# Reading an antibody interface on an EthD domain

The target was an EthD domain-containing protein from Coleophoma, possibly a single domain of a longer chain. Its site combined helices, a strand and loops, offering exposed hydrophobic side chains, polar groups and accessible backbone.

Target sequence: MPATVTLIYPLPTDTNAKPFDFTYYAEKHMPMVYEYWSSVGMTGYKVTKLEADSGYSTLCTLEWESAAAFRTAHSNQDVSTKIFGDIPNFSTVSPGIFVVGEVVASK

Starting antibody Fv: VH: QVQLVQSGGEVKKPGASVKVSCKASGYTLLSSAISWVRQAPGQGLEWMGWIFMSVEVANYEQKFQGRVTMTTDTSTGTAYMELRSLTSDDTAVYYCAREIQYDPSSDSSPDTYVWGQGTTVTVSS VL: DIQLTQSPDSLAVSLGERATINCKSSQSLFVERRELNYLAWYQQKPGQPPKLLIYWASNRLSGVPDRFSGSGSGTDFTLTISSLQAEDVAVYYCQQYLGYRSTFGGGTKVDIK

Here is the predicted structure of the unmutated complex.
Amino acid sequence: MPATVTLIYPLPTDTNAKPFDFTYYAEKHMPMVYEYWSSVGMTGYKVTKLEADSGYSTLCTLEWESAAAFRTAHSNQDVSTKIFGDIPNFSTVSPGIFVVGEVVASK
Amino acid sequence: QVQLVQSGGEVKKPGASVKVSCKASGYTLLSSAISWVRQAPGQGLEWMGWIFMSVEVANYEQKFQGRVTMTTDTSTGTAYMELRSLTSDDTAVYYCAREIQYDPSSDSSPDTYVWGQGTTVTVSS
Amino acid sequence: DIQLTQSPDSLAVSLGERATINCKSSQSLFVERRELNYLAWYQQKPGQPPKLLIYWASNRLSGVPDRFSGSGSGTDFTLTISSLQAEDVAVYYCQQYLGYRSTFGGGTKVDIK
């Protein structure tokens, strides 16, 4: 069953916090993620800048062949360390939502 | 207001496994990560790994990879750490903790960055 | 992985005097794009779990006494207790949280001379 990994970053509550760095994320981070994971079951991704009044800055969806493929890919600790260790380069906050789900319908 | 309450101490024989629980209370966000840290008698803190609660993906310290499994039960807000193939070198206090990884926007309240009370695991023949 | 080396291993200081603890990282903990150092300091008293004192190298957690201060950047960090009190007898640890795999320093025991 195809799966989606969903990450949603909230807006920081600290007025001094730097905003989510979409340029770095789109041009550096996500290409690195795709380079590591495209050969092990990641089939695509989308990065969406959310409207400010939603309370969230960023939605990232990762498309996977299956939830098992994602969990196996993540179990490569050297790769996961590089991917998730990169968060400080684009976000002051951790994801508020980080979940895996099966795709039950698409068009 | 955040508390991490761990299961009671255990005495184990070499070769056995131990599973320590860590229940979060006052913790309404299951997107948080829980770290596991151990401390052998008279020794320093040794980071073992961490797990995201809601997605149940973990990152382990190299030395424990293959021997440790971290899991969660989101319905009860509980994290688990299982350590297998115990030796006397595994005698330690095992802590669960909410560390400040990836979440610098958290408030600076002492109540946010709490550690569990610790679980003593004794491995003896 | 990022290694942290604390010095000294132990330190004896008279009441009211300054205690200085050093932590050296094998890699820079400074992230230019965020302008932050990902270094924390913990206090652990006998029989208790560790408590967070300082995050981002120099930010004191609410409720931590003013005599505790953190300084440094990049690879070299310092925890200073400006006027040691009896309740400050503890072991102090630095922690890096820049990488996905966190690490702790070896600890520094602080006693009253």
């Amino acid at each position: 069953m195809p799966a989606t990994v969903t990450l949603i970053y909230p807006l920081p509550t600290d007025t001094n916090a730097k905003p989510f760095d979409f340029t770095y994320y789109a041009e550096k981070h996500m290409p690195m993620v795709y380079e590591y994971w495209s050969s092990v079951g990641m089939t695509g991704y989308k990065v969406t800048k959310l409207e400010a009044d939603s309370g969230y800055s960023t939605l990232c969806t990762l498309e996977w062949e299956s939830a098992a493929a994602f969990r196996t890919a993540h179990s490569n600790q050297d790769v996961s360390t590089k991917i998730f260790g990169d968060i400080p380069n684009f976000s002051t906050v951790s994801p508020g939502i980080f979940v895996v789900g099966e795709v039950v319908a698409s068009k | 207001q955040v508390q991490l309450v761990q299961s009671g101490g255990e005495v184990k024989k070499p070769g056995a496994s131990v599973k320590v629980s860590c229940k979060a209370s006052g913790y309404t966000l299951l997107s948080s990560a829980i770290s596991w840290v151990r401390q052998a008698p008279g020794q320093g803190l040794e980071w073992m790994g961490w797990i995201f609660m809601s997605v149940e993906v973990a990152n382990y310290e190299q030395k424990f990879q293959g021997r440790v499994t971290m899991t969660t039960d989101t319905s009860t807000g509980t994290a688990y750490m299982e350590l297998r193939s115990l030796t006397s070198d595994d005698t330690a206090v095992y802590y669960c903790a909410r560390e400040i990884q990836y979440d610098p926007s958290s408030d600076s309240s002492p109540d946010t960055y709490v550690w569990g009370q610790g679980t003593t695991v004794t491995v003896s023949s | 992985d990022i290694q942290l080396t604390q010095s000294p291993d132990s330190l004896a200081v008279s009441l009211g005097e300054r205690a200085t603890i050093n932590c050296k990282s094998s890699q820079s903990l400074f992230v230019e794009r965020r302008e932050l150092n990902y270094l924390a300091w913990y206090q652990q008293k006998p029989g208790q779990p560790p408590k967070l004192l300082i995050y981002w190298a120099s930010n004191r957690l609410s409720g931590v006494p003013d005599r505790f201060s953190g300084s440094g950047s990049g690879t070299d960090f310092t925890l200073t207790i400006s006027s040691l009190q009896a309740e400050d007898v503890a072991v102090y640890y630095c922690q890096q949280y820049l990488g996905y795999r966190s690490t702790f320093g070896g600890g520094t025991k602080v006693d009253i001379k």

HC and LC mark the antibody's heavy and light chains, each numbered sequentially. All structures and binding outcomes here were computed, not measured.

At the start, CDR-H2 lay against target H74, Q77, T81 and F98, while CDR-H3 reached target F84, P88 and S94. CDR-L1 formed salt bridges with target K18 and D21, and CDR-L3 rested on target T81. Each variant was compared with the current lead, initially this design.

## HC S105H

The modeled complex suggested that HC S105H loosened binding. The CDR-H3 serine had only grazed target T13, and the histidine variant had no reliable pose. A bulky ring may have fitted poorly beside this loop, but the contacts did not establish a cause.

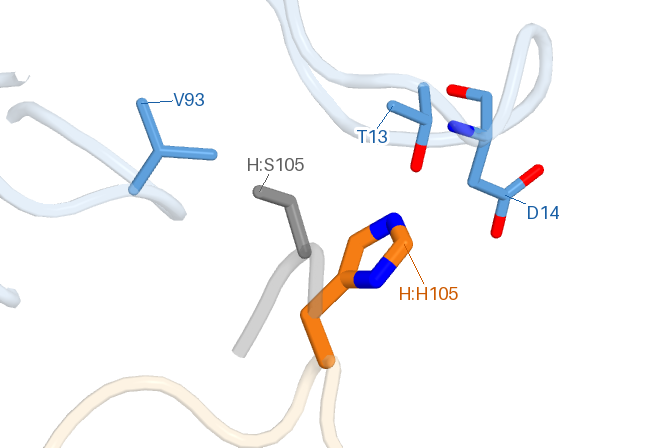
HC S105H near target T13, D14 and V93, with the old side chain gray, the new one orange and target residues blue. Dashes in these pictures mark polar contacts in a single prediction; the description keeps to bonds found in a majority of the models.

## HC F52L

Computed for HC F52L: weaker binding. The CDR-H2 phenylalanine had made no consistent target contact, and with leucine the complex could not be placed confidently. The larger ring may have supported the loop's shape even without gripping the target.

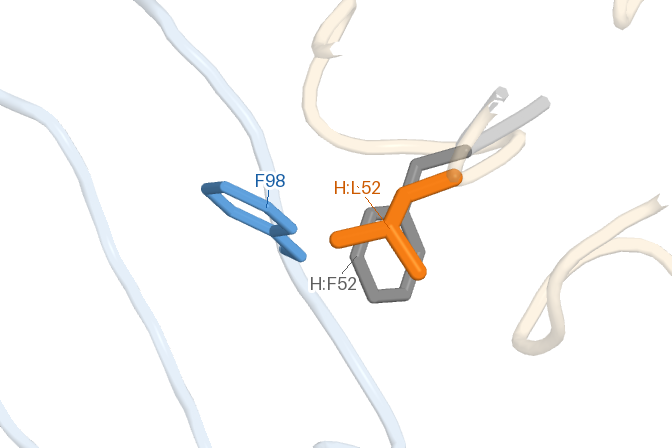
HC F52L, laid onto the earlier design's pose, near target F98.

## HC S105D

With HC S105D in place, the target was predicted to be engaged less well. Serine's faint touch on target T13 gave way to an uncertain pose. Since both histidine and aspartate fared worse, this position may have preferred a small, neutral side chain.

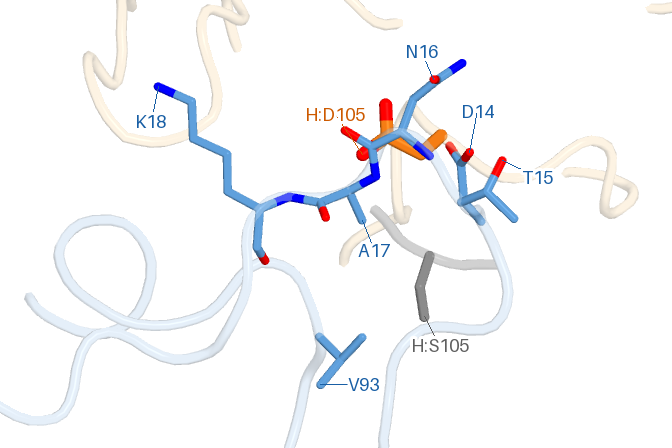
HC S105D, laid onto the earlier design's pose, beside the target's D14–K18 stretch and V93.

## HC V55P + HC Y102T

Consider HC V55P + HC Y102T, which hurt predicted binding. The CDR-H2 valine had packed against target F98. The CDR-H3 tyrosine had hydrogen-bonded to the backbone of target F84 and leaned on target I87, P88 and S94.

No dependable pose emerged. Proline restricts the backbone and threonine lacks tyrosine's reach, so either swap could have been responsible.

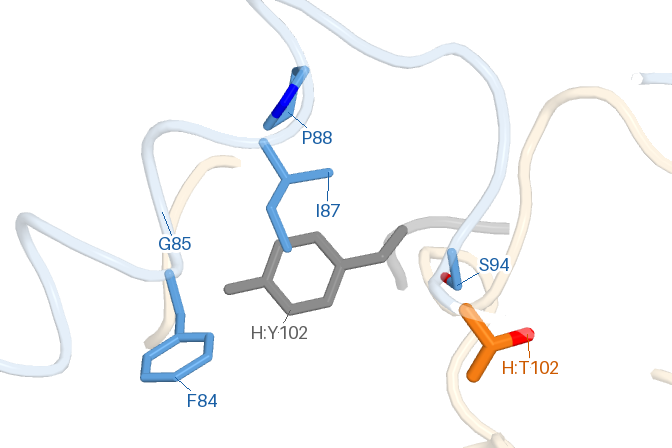
HC Y102T, laid onto the earlier design's pose, with target F84, I87, P88 and S94.

## LC Y100R

The computed read on LC Y100R was a probable loss in affinity. The CDR-L3 tyrosine had rested against target T81, whereas the arginine variant found no convincing pose. A flexible, charged chain was plausibly a poor substitute for a flat ring against this helix.

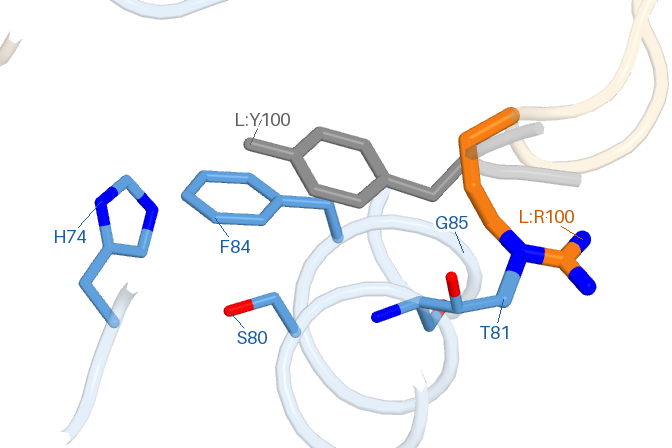
LC Y100R with target H74, S80, T81 and F84.

## LC Y100L

The model indicated that LC Y100L also weakened binding. Leucine offered a nonpolar surface in place of tyrosine's contact with target T81, yet the pose was again uncertain. Hydrophobicity alone seemed insufficient, pointing to the ring, its hydroxyl or both.

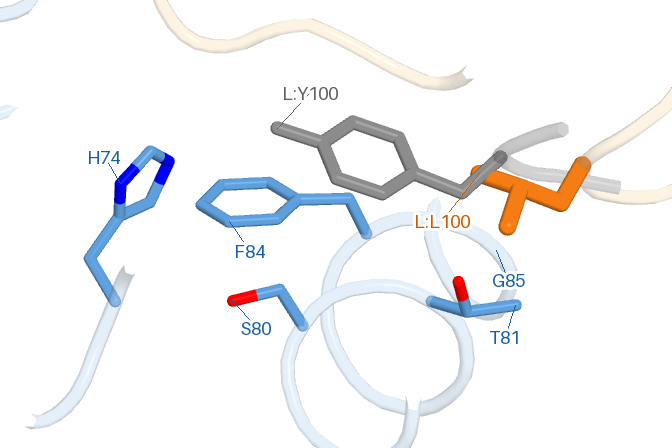
LC Y100L with target H74, S80, T81 and F84.

## LC R33V + LC Y100L

The calculation for LC R33V + LC Y100L gave weaker binding. The CDR-L1 arginine had formed a salt bridge with target D21 and packed against target Y24, while the tyrosine had met target T81. The variant lacked a trustworthy pose. Because LC Y100L had already lost alone, this said little about valine. The starting design remained the current lead.

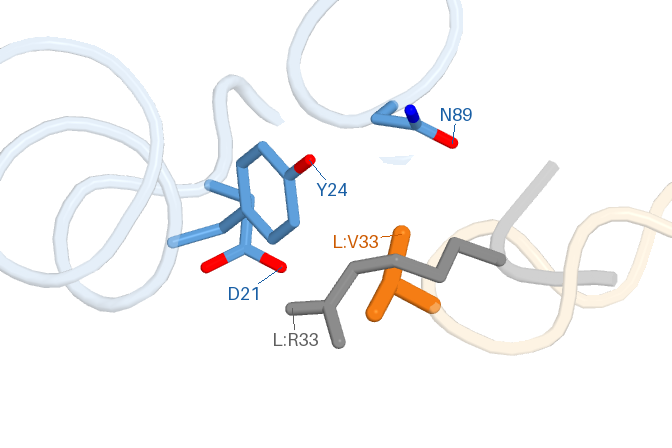
LC R33V with target D21, Y24 and N89.

## HC F52W

With HC F52W, the target was predicted to be engaged far better. Where phenylalanine had lacked a steady partner, tryptophan packed against target F98. Its larger ring probably closed a gap, consistent with the smaller leucine faring worse.

The gain came despite lost hydrogen bonds from the HC A58 backbone to target Q77 and from LC R34 to the target K18 backbone. This variant became the current lead.

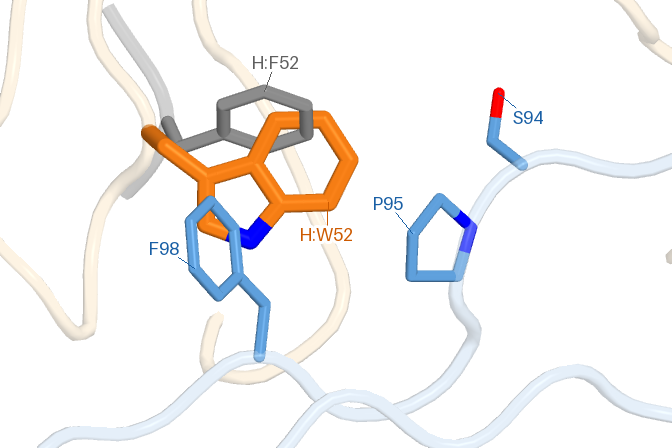
HC F52W with target S94, P95 and F98.

## HC V55L

Take HC V55L, which hurt predicted binding badly. In the current lead, valine packed against target F98, V99 and V100, and its backbone hydrogen-bonded to target R71. Leucine kept all of this and also reached target F70.

Elsewhere, however, HC S31 lost its hydrogen bond to the target G96 backbone, and HC N59 lost its bond to target Q77. The longer side chain may have nudged the heavy chain out of register, making the added contact a poor trade.

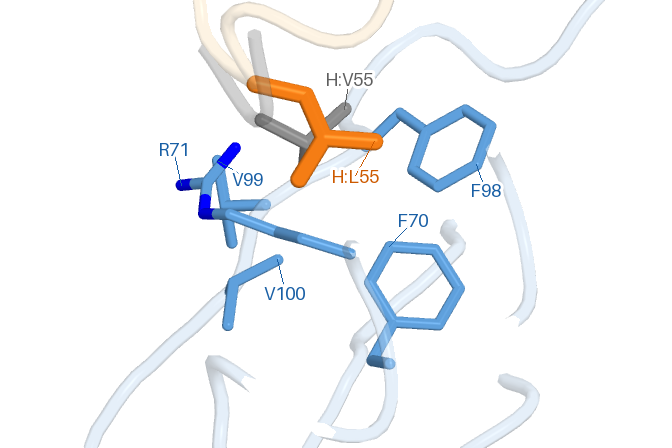
HC V55L with target F70, R71, F98, V99 and V100.

## LC R101K

For LC R101K, the modeled verdict was a likely gain in affinity. The CDR-L3 arginine had brushed target T81, and lysine only brushed target Q77 and T81. Meanwhile, HC N59 gained packing against target Q77. The slimmer positive side chain may have let its neighbors settle, though such light contacts explained little. The swap joined HC F52W in the current lead.

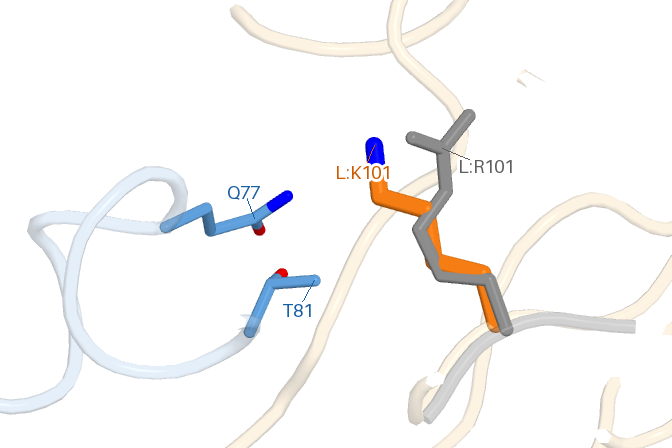
LC R101K with target Q77 and T81.

## LC G99L

The modeled complex suggested that LC G99L left binding about the same. Glycine had skimmed target G85, and leucine merely skimmed target T81 and G85. This CDR-L3 position apparently had room for bulk but little surface to bury it against. The swap was not kept.

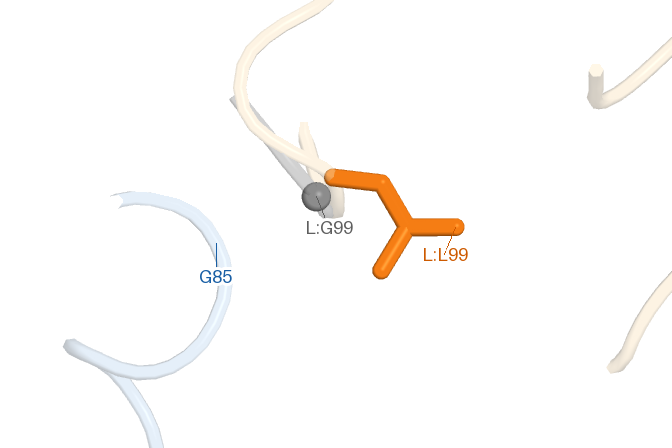
LC G99L near target G85.

## LC Y100R on the current lead

Computed for LC Y100R in this newer background: much weaker binding. By now the tyrosine hydrogen-bonded to target H74 and packed against target H74, S80, T81 and F84. Arginine again left the pose unresolved. The ring's broader role plausibly explained why replacing it cost more than before.

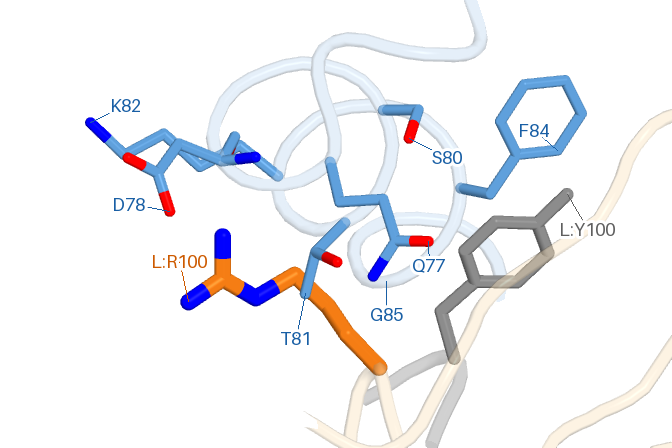
LC Y100R, laid onto the earlier design's pose, with target Q77, S80, T81 and F84.

## HC N59D

Once HC N59D was in place, predicted engagement was far worse. The CDR-H2 asparagine had hydrogen-bonded to and packed against target Q77, while aspartate scarcely reached target H74 and Q77. Aspartate has a similar shape, but it is charged and its side chain cannot donate a hydrogen bond, which may have broken the pairing.

HC Q65 and LC K101 picked up hydrogen bonds to target Q77, evidently without compensating. HC V57 lost its packing on target R71 and F98, as did LC R34 on target T92.

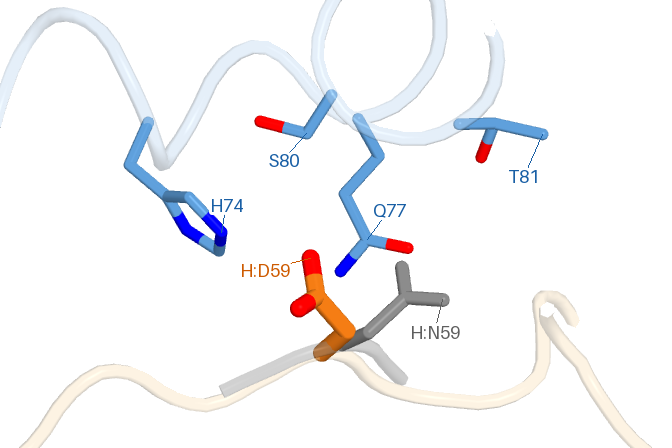
HC N59D with target H74, Q77, S80 and T81.

## HC D107N + LC R33K

Turn to HC D107N + LC R33K, which helped predicted binding. Neither aspartate nor asparagine at the CDR-H3 position held a steady target contact. In CDR-L1, lysine kept arginine's packing against target N89 but gave up its hydrogen bond to that residue's backbone and its salt bridge with target D21.

Elsewhere, the HC S105 backbone gained a hydrogen bond to target T13, and LC R34 gained packing on target P88 and a hydrogen bond to target T92. HC N59 lost its packing on target Q77. The loops may have reseated, but neither swap was tested alone, so neither could take the credit. Both were kept.

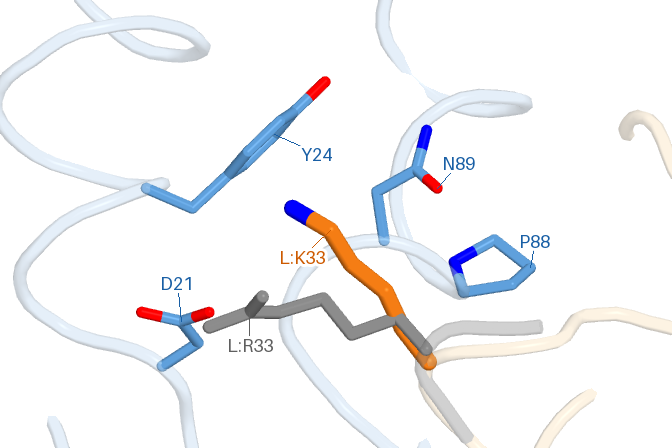
LC R33K with target D21, Y24, P88 and N89.

## The resulting design

The best design carried HC F52W + HC D107N + LC R33K + LC R101K. It had a confidently modeled interface and was predicted to bind far better than the start.

Final sequence: VH: QVQLVQSGGEVKKPGASVKVSCKASGYTLLSSAISWVRQAPGQGLEWMGWIWMSVEVANYEQKFQGRVTMTTDTSTGTAYMELRSLTSDDTAVYYCAREIQYDPSSNSSPDTYVWGQGTTVTVSS VL: DIQLTQSPDSLAVSLGERATINCKSSQSLFVEKRELNYLAWYQQKPGQPPKLLIYWASNRLSGVPDRFSGSGSGTDFTLTISSLQAEDVAVYYCQQYLGYKSTFGGGTKVDIK

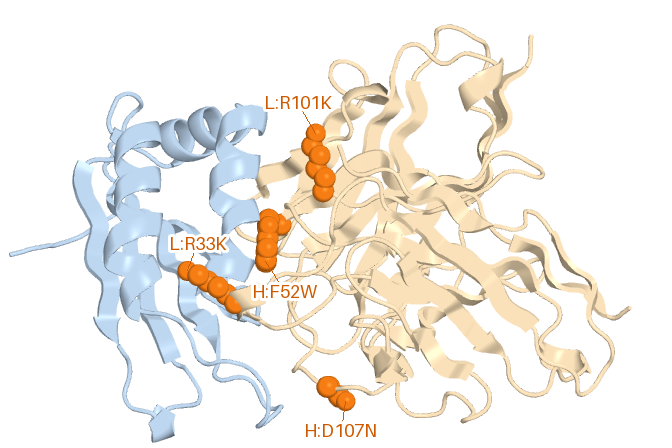
The whole final complex, with the target pale blue, the binder pale orange and side chains that differ from the start as orange spheres.

## What this target wants from a binder

The predictions favored a large aromatic at HC 52 against target F98, flanked by compact valines at HC 55 and HC 57. On the helical face, they favored tyrosine at LC 100 against target H74, S80, T81 and F84, and a neutral amide at HC 59 for target Q77.

Along the target's loops, HC Y102 covered P88 and S94, LC R34 bonded to backbone and to T92, and LC E35 paired with K18, although none of these was tested alone. At the margins, the models preferred serine at HC 105 and lysine at LC 101, and the salt bridge to target D21 appeared dispensable.

The predictions argued against leucine at HC 52 or HC 55, aspartate at HC 59, histidine or aspartate at HC 105, and arginine or leucine at LC 100. Extra bulk paid where it seemed to fill a gap, but not where it cost neighboring hydrogen bonds.